Q: How does a small protein grip a site that combines an exposed strand edge, a greasy, methionine-rich sheet and a loop carrying both acids and an arginine? That is the problem posed by the copper chaperone PCu(A)C from Archangiaceae.

The target is: MRGDSVRSLASLLLVVLPGGCGFREGTEPSHAKAAPVRVERARARVTPAQVGAVYFSLVNGTPQADRLLSAESPDATRVELHEVVAREDVLSMVAHPEGFPIPAEGRVELVPGGKHLMLYNVQASGSGINLLLRFEKAGPVRLNVPLLAADEDGR

The starting minibinder, 68 residues long, is: DTEIFKFKFEGQLITVRIQPDKDDPKNYAVDFEFEDGRVVTTKVPKTQIRNFIKDLPIYVADAIKAVQ

Co-folded model of the target and the binder:
Amino acid sequence: MRGDSVRSLASLLLVVLPGGCGFREGTEPSHAKAAPVRVERARARVTPAQVGAVYFSLVNGTPQADRLLSAESPDATRVELHEVVAREDVLSMVAHPEGFPIPAEGRVELVPGGKHLMLYNVQASGSGINLLLRFEKAGPVRLNVPLLAADEDGR
Amino acid sequence: DTEIFKFKFEGQLITVRIQPDKDDPKNYAVDFEFEDGRVVTTKVPKTQIRNFIKDLPIYVADAIKAVQ
């Protein structure tokens, strides 16, 4: 019956654990040239109605703070920076038109249930989603984001 | 049992109800209920339900497109 205790959803609100990602599953075998801000573990999920989410870690190896200002994709009509926030018993998805700050020599995580890129009208090929990230200090960064399988954990 | 989320997006409050699918025990039925009473329903395999819940924002957006 609706309204009964629903256990598994309470855990969705724990997405914002800042120190919790200490694993390196799927170690990358080779690294390109060192970039001021690295994009790690990028992955995407796309719905049947062509809405998408992109998740990744941003790692700032520089002594200066940076900011992800915006993103765009030739494979989508619009990309927005969003965050899921919980207030009382309601989840809200809020836009961050100001971008996401990235601490000096620090990182920011985009993960399901937290910060993410929201993509609209996605036309993805089997080769993934092409993405252009614009950083305030580091400038443009291009990447191809692989699609998650339906049963694959987006964490 | 039934899981219920209230999700606010684009000025709309959507109530998401997740419960075992009466027709197929391998699935959950997921209802997206809008404030005007319209409901969008989808079926999600039990093996995928945890990931579905983690990605709930894009599926809420998907349901919004489906009623337009």
């Amino acid at each position: 019956m609706r309204g009964d205790s629903v256990r598994s959803l309470a855990s969705l609100l724990l997405v914002v654990l800042p120190g919790g990602c200490g694993f390196r599953e799927g170690t990358e075998p080779s690294h390109a040239k060192a970039a001021p801000v690295r994009v790690e573990r990028a992955r995407a999920r796309v719905t049947p109605a062509q809405v998408g989410a992109v998740y990744f870690s941003l790692v700032n190896g520089t002594p200066q703070a940076d900011r992800l200002l915006s993103a765009e994709s030739p494979d989508a009509t619009r990309v927005e920076l969003h965050e899921v926030v919980a207030r009382e018993d309601v989840l809200s998805m809020v836009a961050h038109p100001e971008g996401f700050p990235i601490p000096a020599e620090g990182r920011v995580e985009l993960v399901p249930g937290g910060k993410h890129l929201m993509l609209y009208n996605v036309q993805a090929s089997g080769s993934g989603i092409n993405l252009l990230l614009r950083f305030e200090k580091a400038g443009p960064v291009r990447l191809n984001v692989p699609l998650l399988a339906a049963d694959e954990d987006g964490r | 049992d039934t899981e219920i989320f209230k999700f606010k997006f684009e000025g709309q409050l959507i109530t998401v109800r997740i419960q075992p699918d009466k027709d197929d025990p391998k699935n959950y039925a997921v209802d997206f209920e809008f404030e005007d009473g319209r409901v969008v329903t989808t079926k999600v395999p039990k093996t995928q339900i945890r990931n579905f819940i983690k990605d709930l924002p894009i599926y809420v957006a998907d349901a919004i497109k489906a009623v337009q």

A: It lays its first strand along the exposed edge and its helix across the sheet. All structures and binding outcomes here are computed predictions, not measurements. Each step is compared with the parent, the best design so far.

Q: What do the binder swaps Lys6Glu and Asn51Asp do?

A: Strand residue Lys6 pairs its backbone with target Leu91, while helix residue Asn51 hydrogen-bonds to the backbone of target Asp151 and Glu152. Computed binding goes down sharply. Glu6 keeps the pairing, but Asp51 loses its bonds and sits near target Asp153, suggesting repulsion between acids.

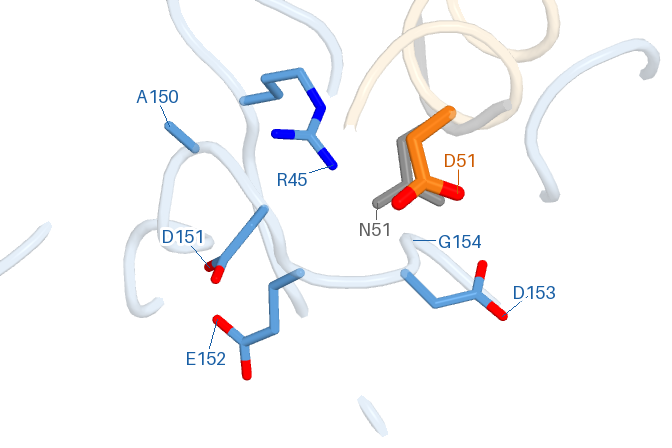
Asn51Asp beside target Asp151, Glu152 and Asp153, with the old side chain gray, the new orange and target residues blue. Here and below, any dashes link polar atoms that lie close in one sampled model; a bond that most other predictions lack is treated as absent in the text.

Q: And Val39Ile with Asp62Ser?

A: Val39, in the fourth strand, has no lasting target contact; helix residue Asp62 hydrogen-bonds to target Thr47 and Ala49. The predicted effect is positive, and both swaps enter the parent. Ser62 keeps the Thr47 bond, Ile39 stays off the interface, and Lys6 now meets target Val90. A small, neutral residue may suit position 62, though neither swap is isolated.

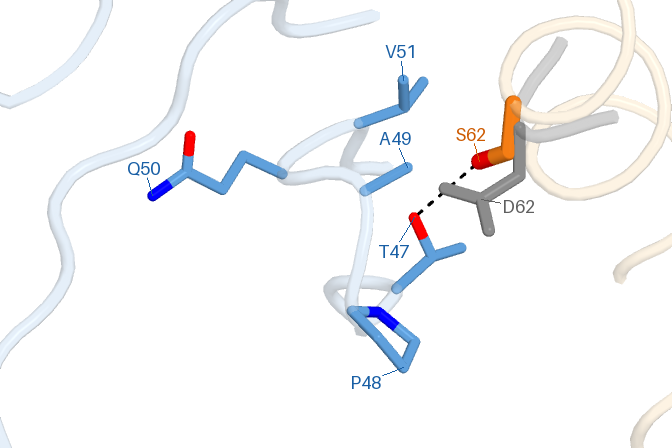
Asp62Ser beside target Thr47 and Ala49.

Q: What about Ile58Phe and Ser62Tyr, both on the helix?

A: Ile58 nestles among target Arg45, Thr47, Val51, Gly52, Ala53 and Met118, and Ser62 bonds to that same threonine. The predicted effect is strongly negative. No reliable arrangement of the complex emerges, so crowding by the rings is only a plausible guess.

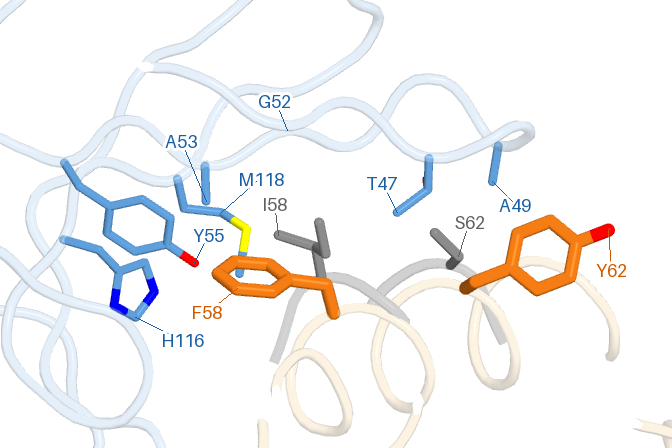
Ile58Phe and Ser62Tyr with target Thr47, Ala53 and Met118.

Q: How do Leu13Val and Tyr59Val fare?

A: Leu13, in the second strand, grazes target Val90, and helix residue Tyr59 rests against target Thr47. Computed binding goes far down. Val13 loses touch, Val59 hardly reaches Thr47, and the binder shifts, bringing its Lys65 near target Arg78. The shorter side chains may remove support that holds it in position.

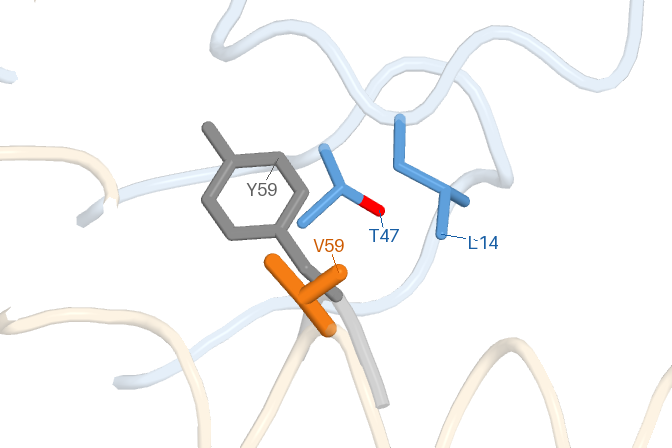
Tyr59Val with target Leu14 and Thr47, the old binder overlaid on the new pose.

Q: What happens with Glu3Met and Lys8Met in the first strand?

A: Glu3 has no steady partner; Lys8 makes backbone bonds with target Leu91 and Met93 and touches target Ser92. Computed binding is essentially unchanged, so the parent stays. Met3 remains unengaged and Met8 keeps those contacts, probably because strand pairing relies on the backbone.

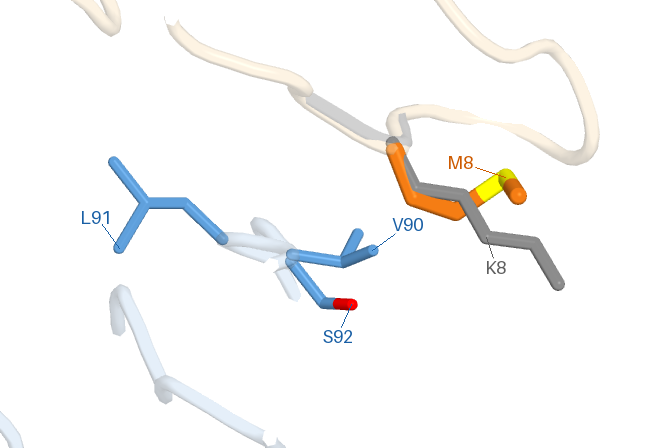
Lys8Met beside target Val90, Leu91 and Ser92.

Q: And Phe9Gly with Pro57Thr?

A: Strand residue Phe9 lies against target His82 and Met93, and helix residue Pro57 against target Val84, Met93 and His116. The predicted effect is neutral. Gly9 only brushes Met93, while Thr57 meets target Val84, His116 and Met118. The contacts don't explain why losing the ring is tolerated.

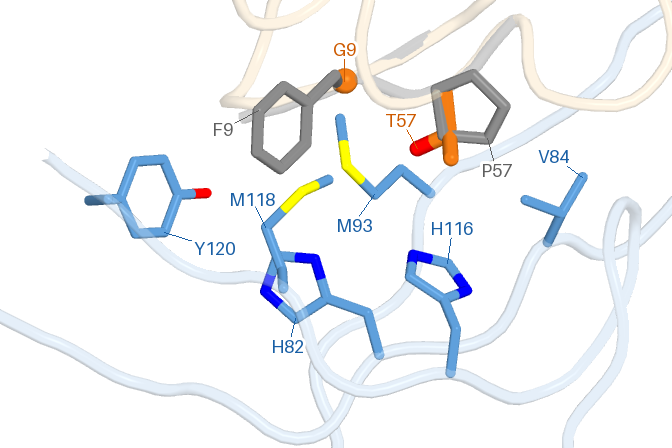
Pro57Thr and Phe9Gly with target His82, Val84, Met93 and His116.

Q: What of Asp55Phe and Tyr59Glu?

A: On the helix, Asp55 forms a salt bridge with target Arg45 and a hydrogen bond with target Tyr55; Tyr59 leans on target Thr47. Computed binding holds level. Phe55 spreads over target Arg45, Tyr55, Pro112, Leu148 and Asp153, while Glu59 scarcely reaches Thr47. Broader packing may offset the lost polar bonds.

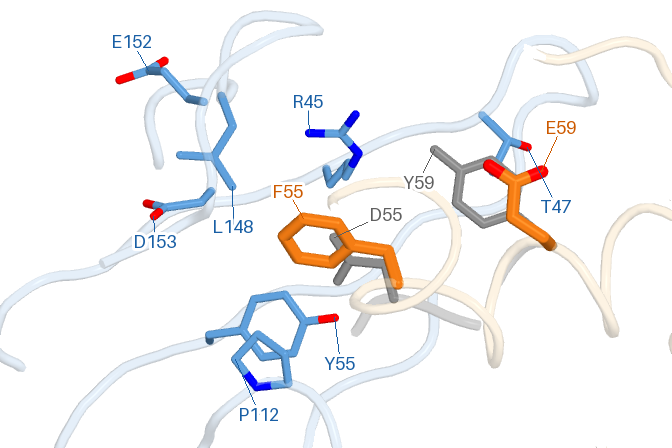
Asp55Phe and Tyr59Glu with target Arg45, Thr47, Tyr55 and Pro112.

Q: How about Lys6Arg and Phe9Pro?

A: Lys6 contacts target Val90 and Leu91, and Phe9 covers target His82 and Met93. Here the predicted effect is negative. Arg6 keeps its contacts, but Pro9 loses His82, and neighboring Lys8 loses its backbone bond to Met93. Proline's constrained backbone probably distorts the paired strand.

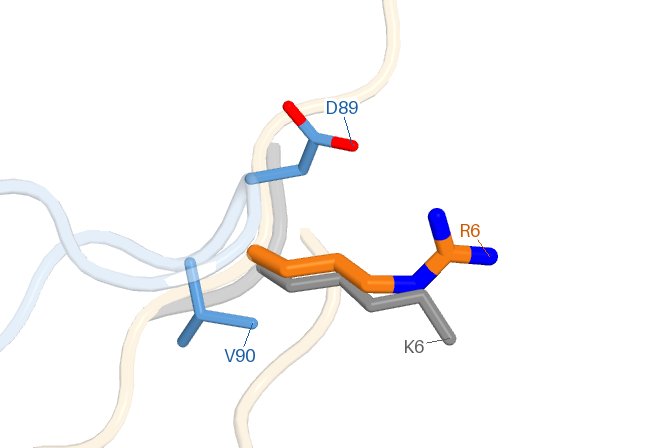
Lys6Arg beside target Asp89 and Val90.

Q: What follows from Lys6Met and Ser62Leu?

A: Lys6 sits along target Val90 and Leu91, while Ser62 hydrogen-bonds to target Thr47. Computed binding goes down steeply. Met6 preserves the strand contacts. Leu62 trades the hydrogen bond for packing against target Thr47, Ala49 and Val51, and binder Ile58 loses Thr47. As with tyrosine, bulk at position 62 is a likely cause.

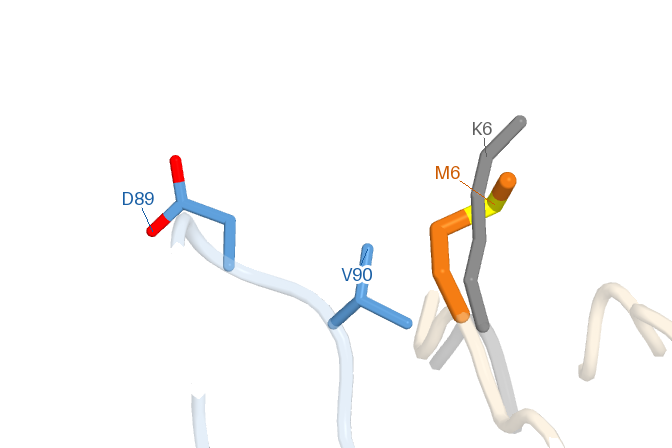
Lys6Met beside target Asp89 and Val90.

Q: And the helix swaps Asn51Lys and Lys54Thr?

A: Asn51 bonds to the backbone of the target's acidic loop. Lys54 makes a salt bridge with target Asp153 and a backbone bond with target Gly113. The pair has a negative predicted effect. Lys51 bonds to target Ala150 but approaches the target's positive Arg45, and Thr54 exchanges both bonds for contact with target Pro112. Repulsion, lost bonds or both could contribute.

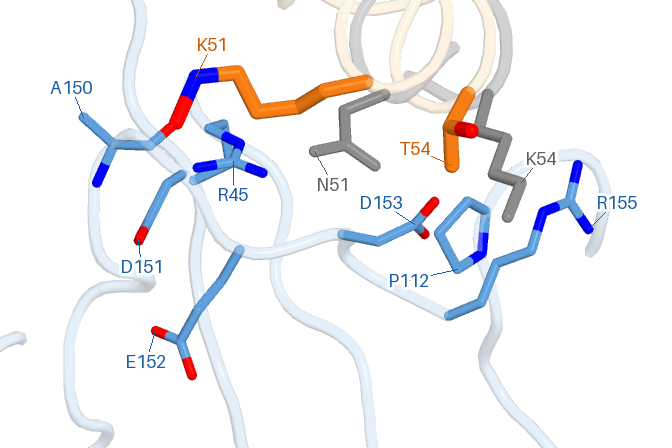
Asn51Lys and Lys54Thr with target Arg45, Pro112, Ala150 and Asp153.

Q: What if those swaps are Asn51Arg and Lys54Tyr instead?

A: Again the parent's residues hold the target's acidic loop and Gly113. Computed binding stays about the same. Arg51 also bonds to target Ala150 and nears target Arg45, but Tyr54 keeps the Gly113 bond and adds one to target Arg155, which may compensate.

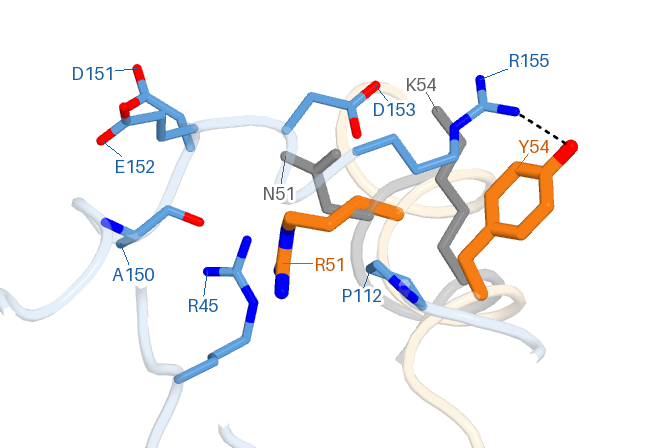
Asn51Arg and Lys54Tyr with target Arg45, Ala150 and Arg155.

Q: What does Asn51Asp do alongside Lys65Ser?

A: Asn51 holds the backbone of target Asp151 and Glu152; Lys65, late in the helix, hydrogen-bonds to target Ala49 and Asn121. Computed binding goes down. Asp51 again faces target Asp153, and Ser65 makes no lasting contact. Both ends of the helix lose bonds, so either swap could be responsible.

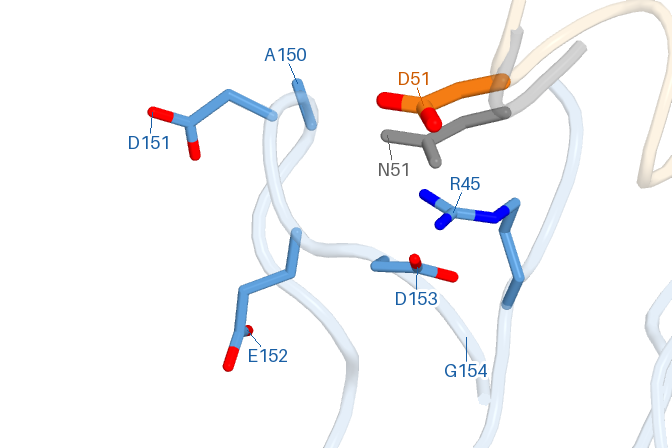
Asn51Asp near target Asp151, Glu152 and Asp153.

Q: And Gln48Met with Lys54Thr?

A: Gln48, early in the helix, touches target Ala150 and Asp151; Lys54 bonds to target Gly113 and Asp153. The predicted effect is negligible. Met48 keeps the same neighbors, and Thr54 again meets target Pro112. That salt bridge appears dispensable, which hints that Asn51Lys mattered in the earlier step with Thr54.

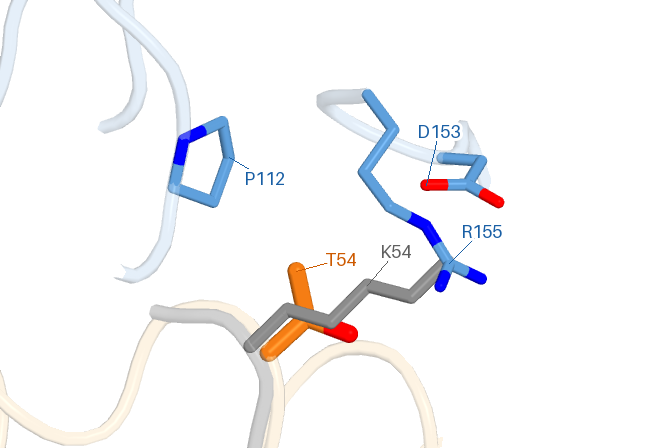
Lys54Thr with target Pro112, Asp153 and Arg155.

Q: How do Val16Ile and Asn51Ser compare with the parent?

A: Val16, in the second strand, has no steady target contact, while Asn51 bonds to the target's acidic loop. There is no real change in computed binding. Ile16 remains uninvolved, and Ser51 bonds to the backbone of target Ala150, apparently an adequate substitute.

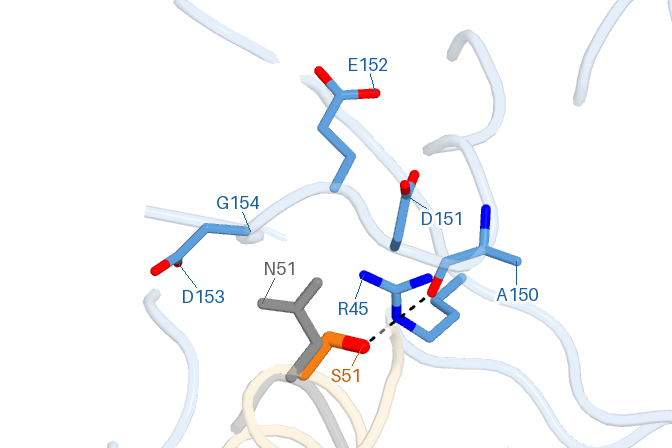
Asn51Ser beside target Ala150, Asp151 and Glu152.

Q: What about Phe5Ile and Ala61Val?

A: Strand residue Phe5 skims target Leu91, and helix residue Ala61 just reaches target Val51 and Met118. Computed binding goes up, and both swaps are carried forward. Ile5 settles against Leu91, and Val61 against target Val51 and Tyr120. These branched side chains probably fit the nonpolar surfaces more closely, though their contributions cannot be separated.

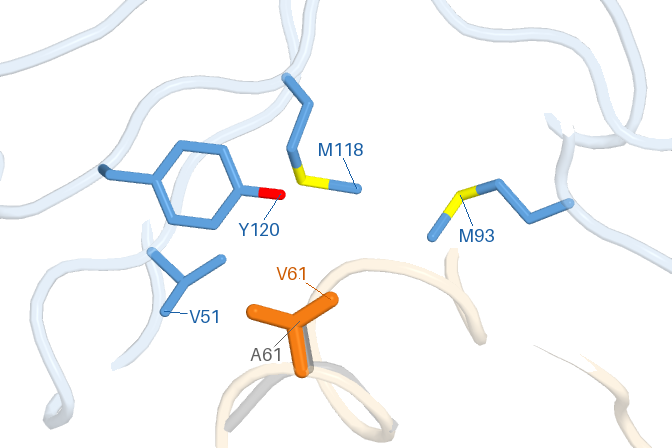
Ala61Val with target Val51, Met118 and Tyr120, the old binder overlaid on the new pose.

Q: And Lys6Glu with Arg50Tyr on that parent?

A: Lys6 contacts target Val90 and Leu91; helix residue Arg50 has no steady target partner. The predicted effect is neutral, and neither swap is kept. Glu6 retains both contacts, and Tyr50 grazes target Arg155. This points toward Asn51Asp as the trouble in the first step, although the parent differs.

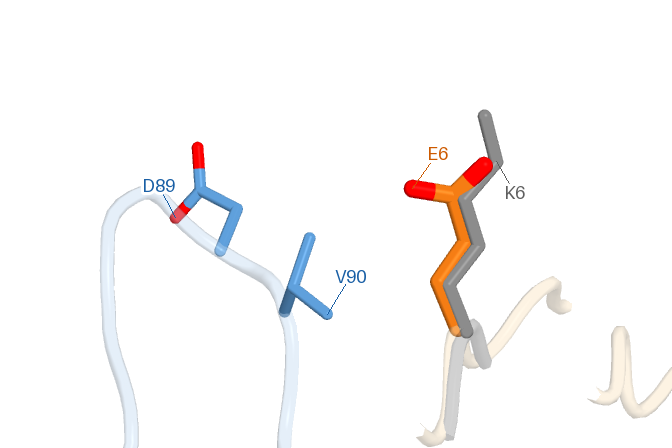
Lys6Glu beside target Asp89 and Val90.

Q: Which design comes out best overall?

A: The one carrying Phe5Ile, Val39Ile, Ala61Val and Asp62Ser. Its computed binding is far above that of the start, and its interface is confidently predicted.

Its sequence is: DTEIIKFKFEGQLITVRIQPDKDDPKNYAVDFEFEDGRIVTTKVPKTQIRNFIKDLPIYVVSAIKAVQ

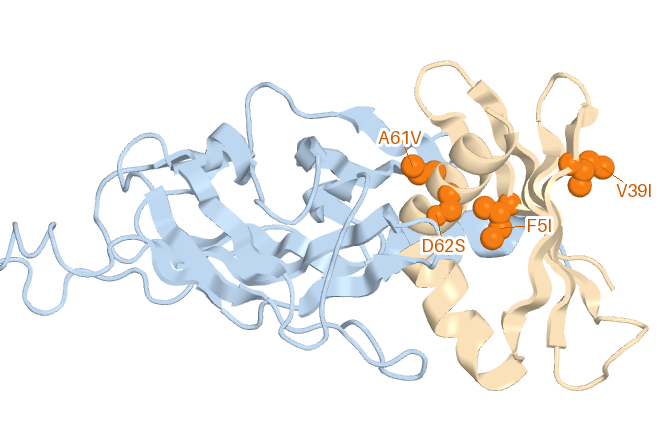
The whole final complex, with the target pale blue, the binder pale orange and side chains that differ from the start as orange spheres.

Q: So what does this target want from a binder?

A: The predictions favor a strand whose positions 6 and 8 pair with the backbone of target Leu91 and Met93. Those side chains can vary, while nonpolar Ile5 and Phe7 pack alongside. On the helix, they favor Ile58 at the center of the sheet, valine at 61, a small hydrogen-bonding residue at 62, and Lys65 reaching target Ala49 and Asn121. Neutral, polar asparagine or serine suits position 51, and positions 54 and 55 can exchange their salt bridges for other contacts.

Because the swaps come in pairs, the cautions are inferences. The predictions favor avoiding an acid at 51, proline at 9, bulk at 62, and possibly a ring at 58. They also argue against shortening Leu13 and Tyr59 together.